# Building a minibinder around a kininogen tryptophan

A tryptophan sits in a loop of the cystatin-type domain of kininogen from Atlantic salmon (Salmo salar), offering a broad aromatic ring for a binder to lean on. Here, a 75-residue helical minibinder against that site was mutated step by step, each time starting from the current lead, the best design up to that point. Every structure and every change in binding was computed by a model, and none was measured.

Target sequence: VESEDLKDPLTYSITRFNADSDSSHHFILNSVGFATRQVVAGFRYRLMFDMRKSNCSKADHKELNDECHPDPDVELAHCNSTVDVAPWRHETAEANVECAPGPLD

Starting binder: NRRIMIPLKSVRMLRDALPNATKEEQPNMKGNLAEILELLQELAKVSRGKDLATAEYSISLTEEVQRMVARAMAQ

Modelled complex:
Amino acid sequence: VESEDLKDPLTYSITRFNADSDSSHHFILNSVGFATRQVVAGFRYRLMFDMRKSNCSKADHKELNDECHPDPDVELAHCNSTVDVAPWRHETAEANVECAPGPLD
Amino acid sequence: NRRIMIPLKSVRMLRDALPNATKEEQPNMKGNLAEILELLQELAKVSRGKDLATAEYSISLTEEVQRMVARAMAQ
Repeated sequence: VESEDLKDPLTYSITRFNADSDSSHHFILNSVGFATRQVVAGFRYRLMFDMRKSNCSKADHKELNDECHPDPDVELAHCNSTVDVAPWRHETAEANVECAPGPLD
Repeated sequence: NRRIMIPLKSVRMLRDALPNATKEEQPNMKGNLAEILELLQELAKVSRGKDLATAEYSISLTEEVQRMVARAMAQ
């Protein structure tokens, strides 16, 4: 998925999942199944996507970075999220992410 | 002491959303644009006489946002 408009809300969603997850490894985006954007007091994104386990352990990496790649031990999660953003306000974006094991579908 | 963060991407995103805005979205879009315009006008006041590049940037964005507000109000 390479839509410029989706990079930030997907990053917020995946970062929120990794922060809350009990997994020993960070997950990275695999594919985007569905996405909408609504204008509210800011923007509200609704996203459906899946992720795969990366080779970046949480013990060695506090955050995802560009060097995190798919782990050879394939593990997928599929997610729905709602992300509210208003970049012109100096506020933390709010993400609500719900995920389950396995790929989209 | 809030810091104004008005990236060009935010203005572009609202501009790109204008043609397809639903009736439910239009009041929110106008409100968001009005808020950005107010912040840009405040930035221009603070930037006067300090940094020419910042002043020119804020004036250019202010004019673009004013045109977007005018288009939204005409619909």

The tryptophan was target W88. In the starting model, it was surrounded by S10 and L14 from binder helix 1, and by N32, E35, I36 and L39 from helix 2. Nearby, binder M13 and L14 covered target F43, while binder E25, N28 and N32 hydrogen-bonded to the target backbone between V39 and G42, where a strand runs into a loop.

## Helix 1 and the middle of helix 2

The first step, R12K, was predicted to bind far worse. Binder R12, in helix 1, had no lasting contact with the target, yet with lysine there the binder could not be placed with confidence. The swap kept the positive charge, and the contacts did not explain the loss. The starting design remained the current lead.

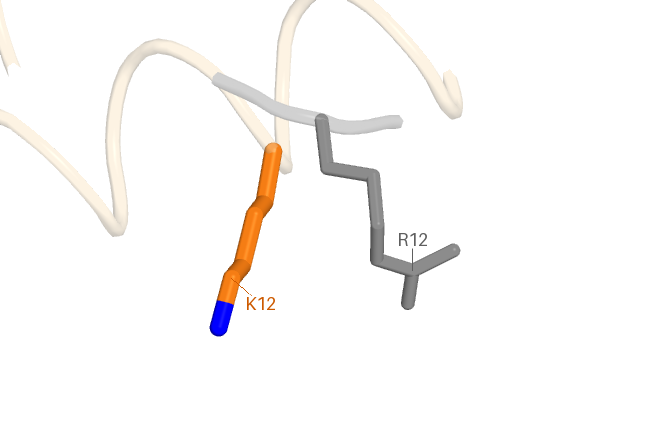
R12K, with the old binder laid onto the new pose, the old side chain in gray and the new one in orange; target residues, blue in other close-ups, are too distant to be drawn. Throughout, dashed lines are the polar contacts of just the one model drawn; the description keeps to bonds found in a majority of the models.

I36Y was also predicted to bind much worse, and was dropped. Binder I36 had rested against target W88, whereas the tyrosine variant had no reliable pose. A larger ring with a polar tip may have been too much for the space beside the tryptophan.

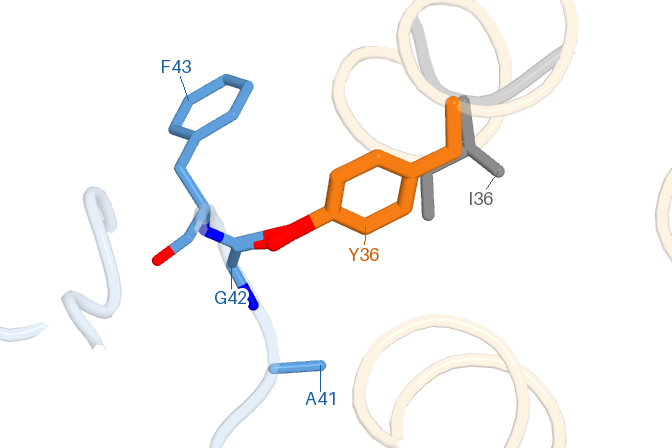
I36Y, with the old binder overlaid on the new pose and target A41, G42 and F43 shown.

Next came N32D, predicted to bind far worse. Binder N32 had hydrogen-bonded to the backbone of target V40 and G42 while touching A41 and W88. Aspartate has nearly the same shape, but it is charged and cannot donate a side-chain hydrogen bond, which may be why the pose became uncertain. Asparagine stayed.

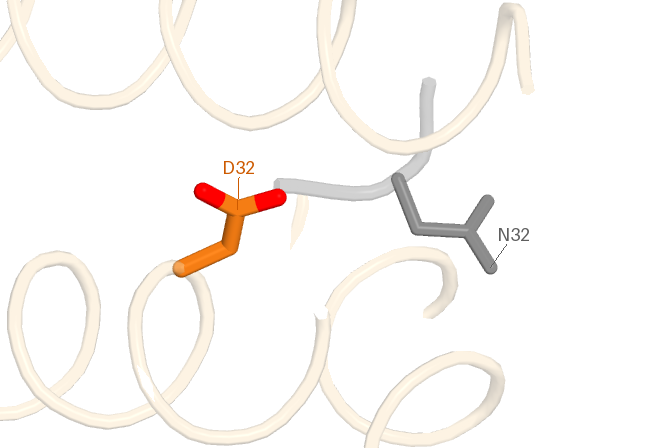
N32D, with the old binder overlaid on the new pose and no target residue near enough to draw.

With M13L+N32F, the design was again predicted to bind much worse. Binder M13 had lain against target F43, and N32 had reached the loop backbone, but the variant gave no trustworthy arrangement. Phenylalanine cannot replace an amide's hydrogen bonds, though either mutation could have been responsible. Neither was kept.

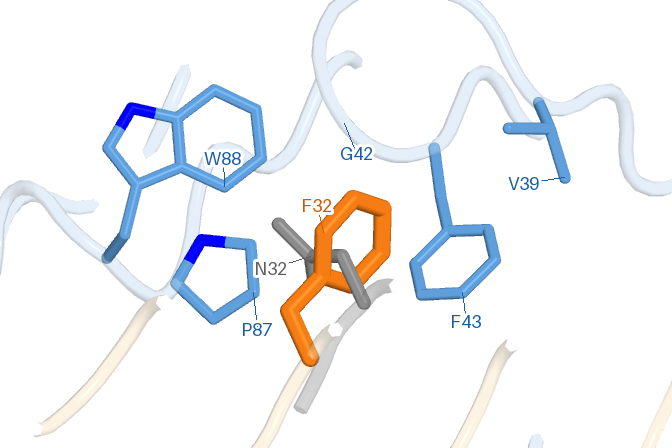
N32F, with the old binder overlaid on the new pose, beside target V39, G42, F43, P87 and W88.

## The flanks of the site

L14M+N28I was predicted to bind worse. In the current lead, binder L14 touched target F43 and W88, and binder N28 lay against target V39 and V40, hydrogen-bonding to the V39 backbone. The new pose was too doubtful to show which change mattered, and the pair was discarded.

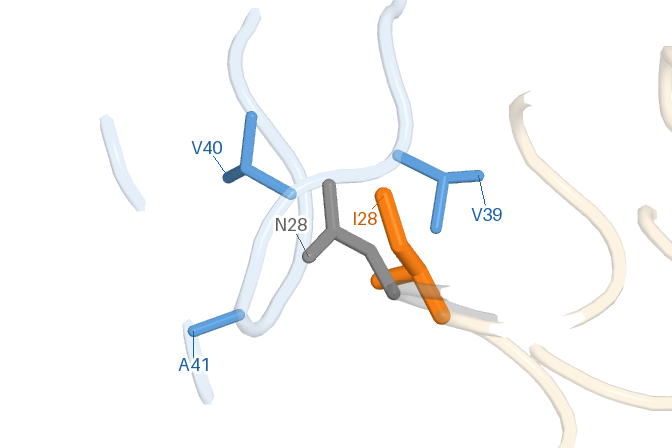
N28I, shown with target V39, V40 and A41.

E35Y was predicted to bind better and became the current lead. Binder E35 had touched target W88 and formed a salt bridge with R89. Tyrosine gave up that bridge but lay against both residues, plausibly because an aromatic ring suits the flat faces of tryptophan and arginine. Elsewhere, binder L14 gained contact with target V39, while binder N32 lost its hydrogen bond to target G42.

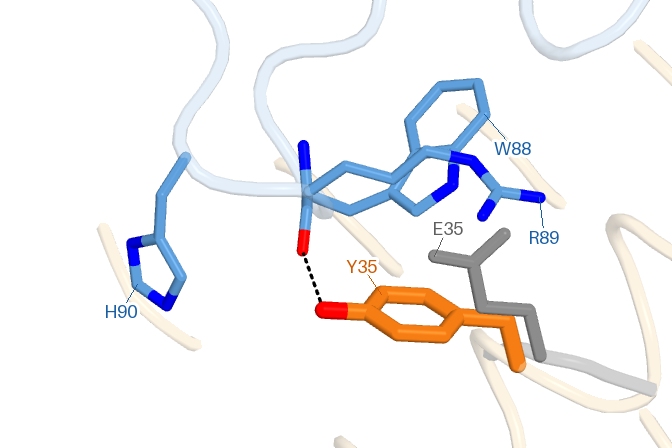
E35Y, shown with target W88, R89 and H90.

The following step, I6L, gave a design predicted to bind far worse. In the current lead, I6 of binder helix 1 sat against target P87; with leucine, the binder's placement was unclear. These side chains differ only in branching, so shape may have mattered more than hydrophobicity. Isoleucine was retained.

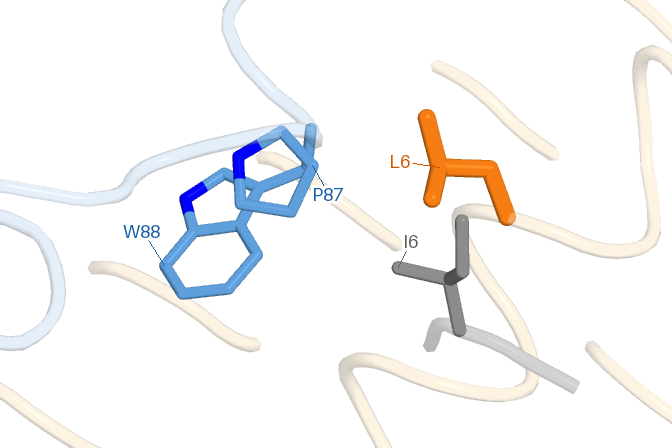
I6L, shown with target P87 and W88.

## Helix 2 along the target loops

N28S+N32H was predicted to bind much worse and was set aside. The binder's asparagines had hydrogen-bonded to the backbone of target V39 and V40, with N32 also touching target W88. No dependable pose emerged. The result fitted a need for asparagine at position 32, although the serine might have contributed.

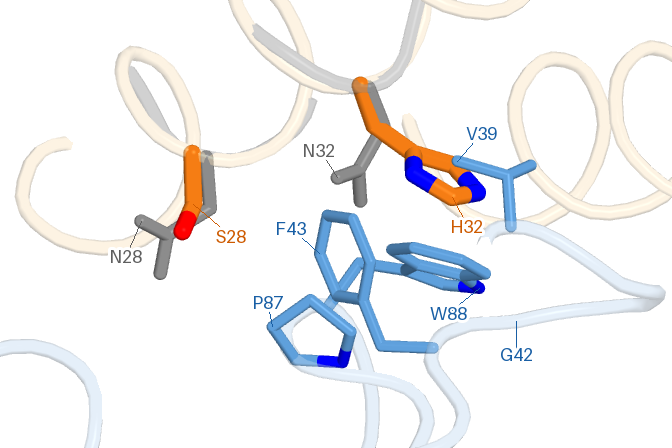
N28S+N32H, with the old binder overlaid on the new pose, beside target V39, G42, F43, P87 and W88.

After Y35R, the binder was predicted to bind far worse, so tyrosine stayed. Its ring had met target W88 and R89, while the arginine variant could not be positioned reliably. Repulsion from the positive charge of R89 was a plausible cause.

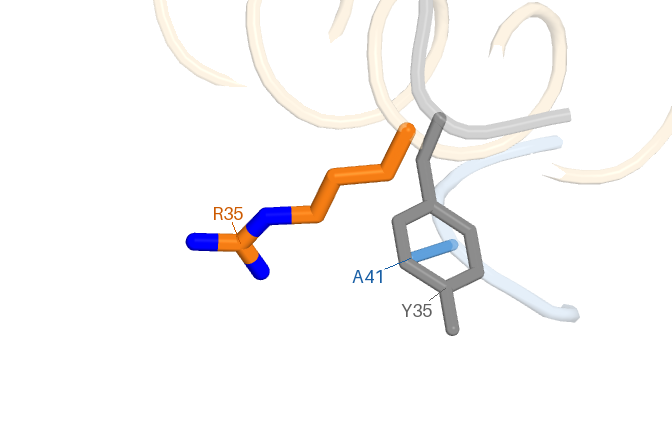
Y35R, with the old binder overlaid on the new pose and target A41 shown.

I36W, too, was predicted to bind much worse and was rejected. The contact between binder I36 and target W88 gave way to an uncertain pose. Together with I36Y, this suggested that the position had little room for an aromatic side chain.

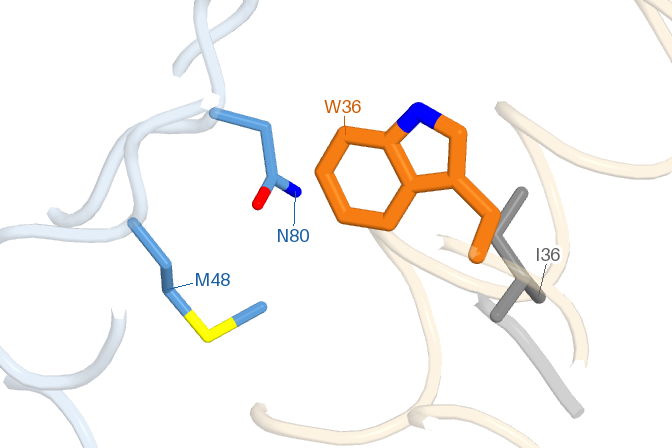
I36W, with the old binder overlaid on the new pose and target M48 and N80 shown.

M29I+A72K was predicted to bind far better, and both mutations entered the current lead. Binder I29 touched target V39 just as methionine had, and position 72, in helix 3, had no persistent target contact before or after. Binder N32 did regain its hydrogen bond to the backbone of target G42. A subtle shift in how the helices sat was possible, but this step could not assign credit to either mutation.

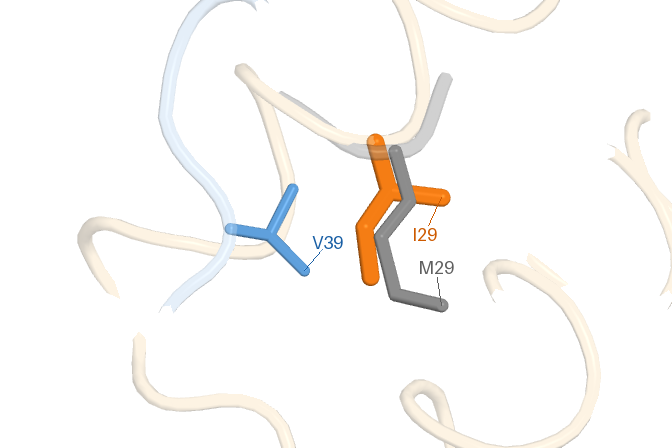
M29I, shown with target V39.

## The contacts at target R89 and V39

Y35E, which restored the original glutamate, was predicted to bind better and was carried forward. Where tyrosine had simply leaned on target W88 and R89, glutamate kept the W88 contact, recovered the R89 salt bridge and added a hydrogen bond to W88 that the starting design lacked. The preference at binder position 35 had therefore reversed, perhaps because M29I+A72K left glutamate better positioned.

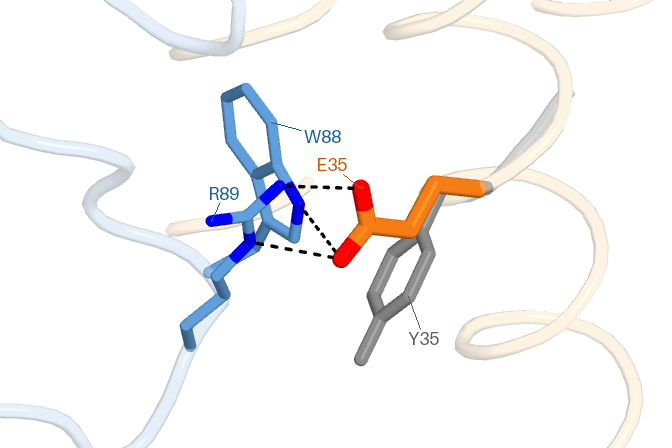
Y35E, shown with target W88 and R89.

N28M was predicted to bind about as well as the current lead, and was not adopted. Methionine gave up the hydrogen bond to the target V39 backbone but touched A41 as well as V39 and V40, while binder E25 lost contact with target Q38. The added nonpolar contact may have offset those losses.

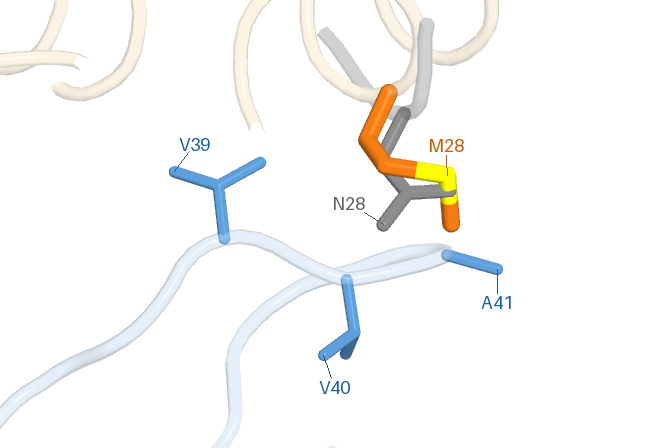
N28M, shown with target V39, V40 and A41.

I29M left predicted binding essentially unchanged, and isoleucine stayed. Either side chain rested on target V39. This hinted that A72K mattered to the earlier gain, in a way direct contacts did not explain. However, A72K was never tried alone in the Y35 design where that gain appeared.

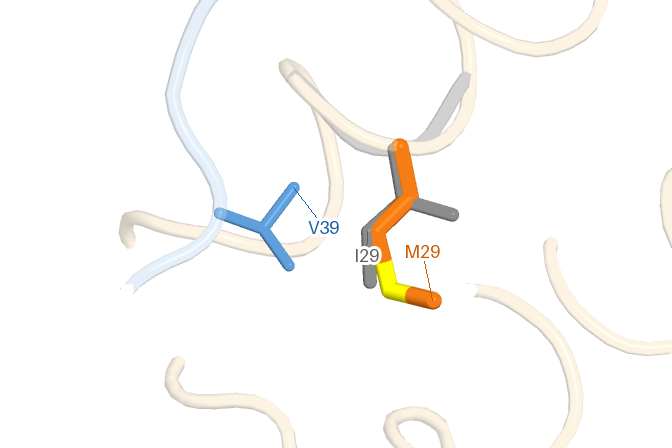
I29M, shown with target V39.

## The whole interface

The best design overall differed from the start only by M29I+A72K. It was predicted to bind far better, with a confidently modelled interface that also included a salt bridge from binder K9 to target D5 and contact between binder M13 and target R37.

Final binder: NRRIMIPLKSVRMLRDALPNATKEEQPNIKGNLAEILELLQELAKVSRGKDLATAEYSISLTEEVQRMVARKMAQ

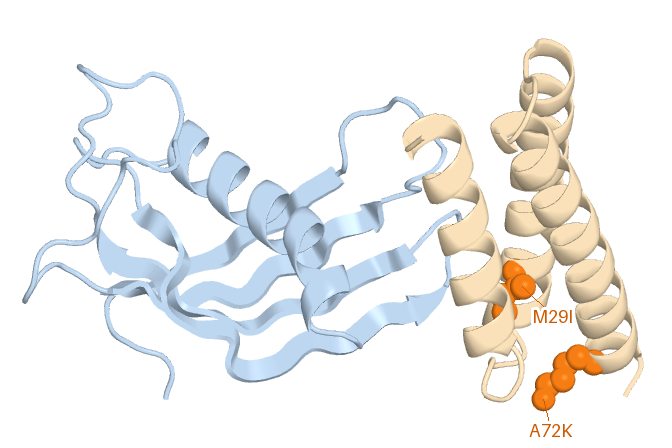
The final complex, with the target in pale blue, the binder in pale orange and the side chains that differ from the start as orange spheres.

The predictions favored a binder that met target W88 with aliphatic side chains, I36 and L39, and covered target F43 with the nonpolar M13 and L14. Isoleucine was preferred at binder position 6, against target P87. Along the target backbone, they favored the small neutral amide of binder N32, supported by hydrogen bonds from E25 and N28. Binder position 28 also tolerated methionine, and position 29 accepted either isoleucine or methionine against target V39. At binder position 35, facing target W88 and R89, tyrosine was favored in the starting design and glutamate once I29 and K72 were present.

The changes to avoid, by these predictions, were aromatics at binder position 36, arginine at 35, leucine at 6 and replacements for N32. They also favored keeping binder R12 and probably K72, even though neither made steady contact with the target.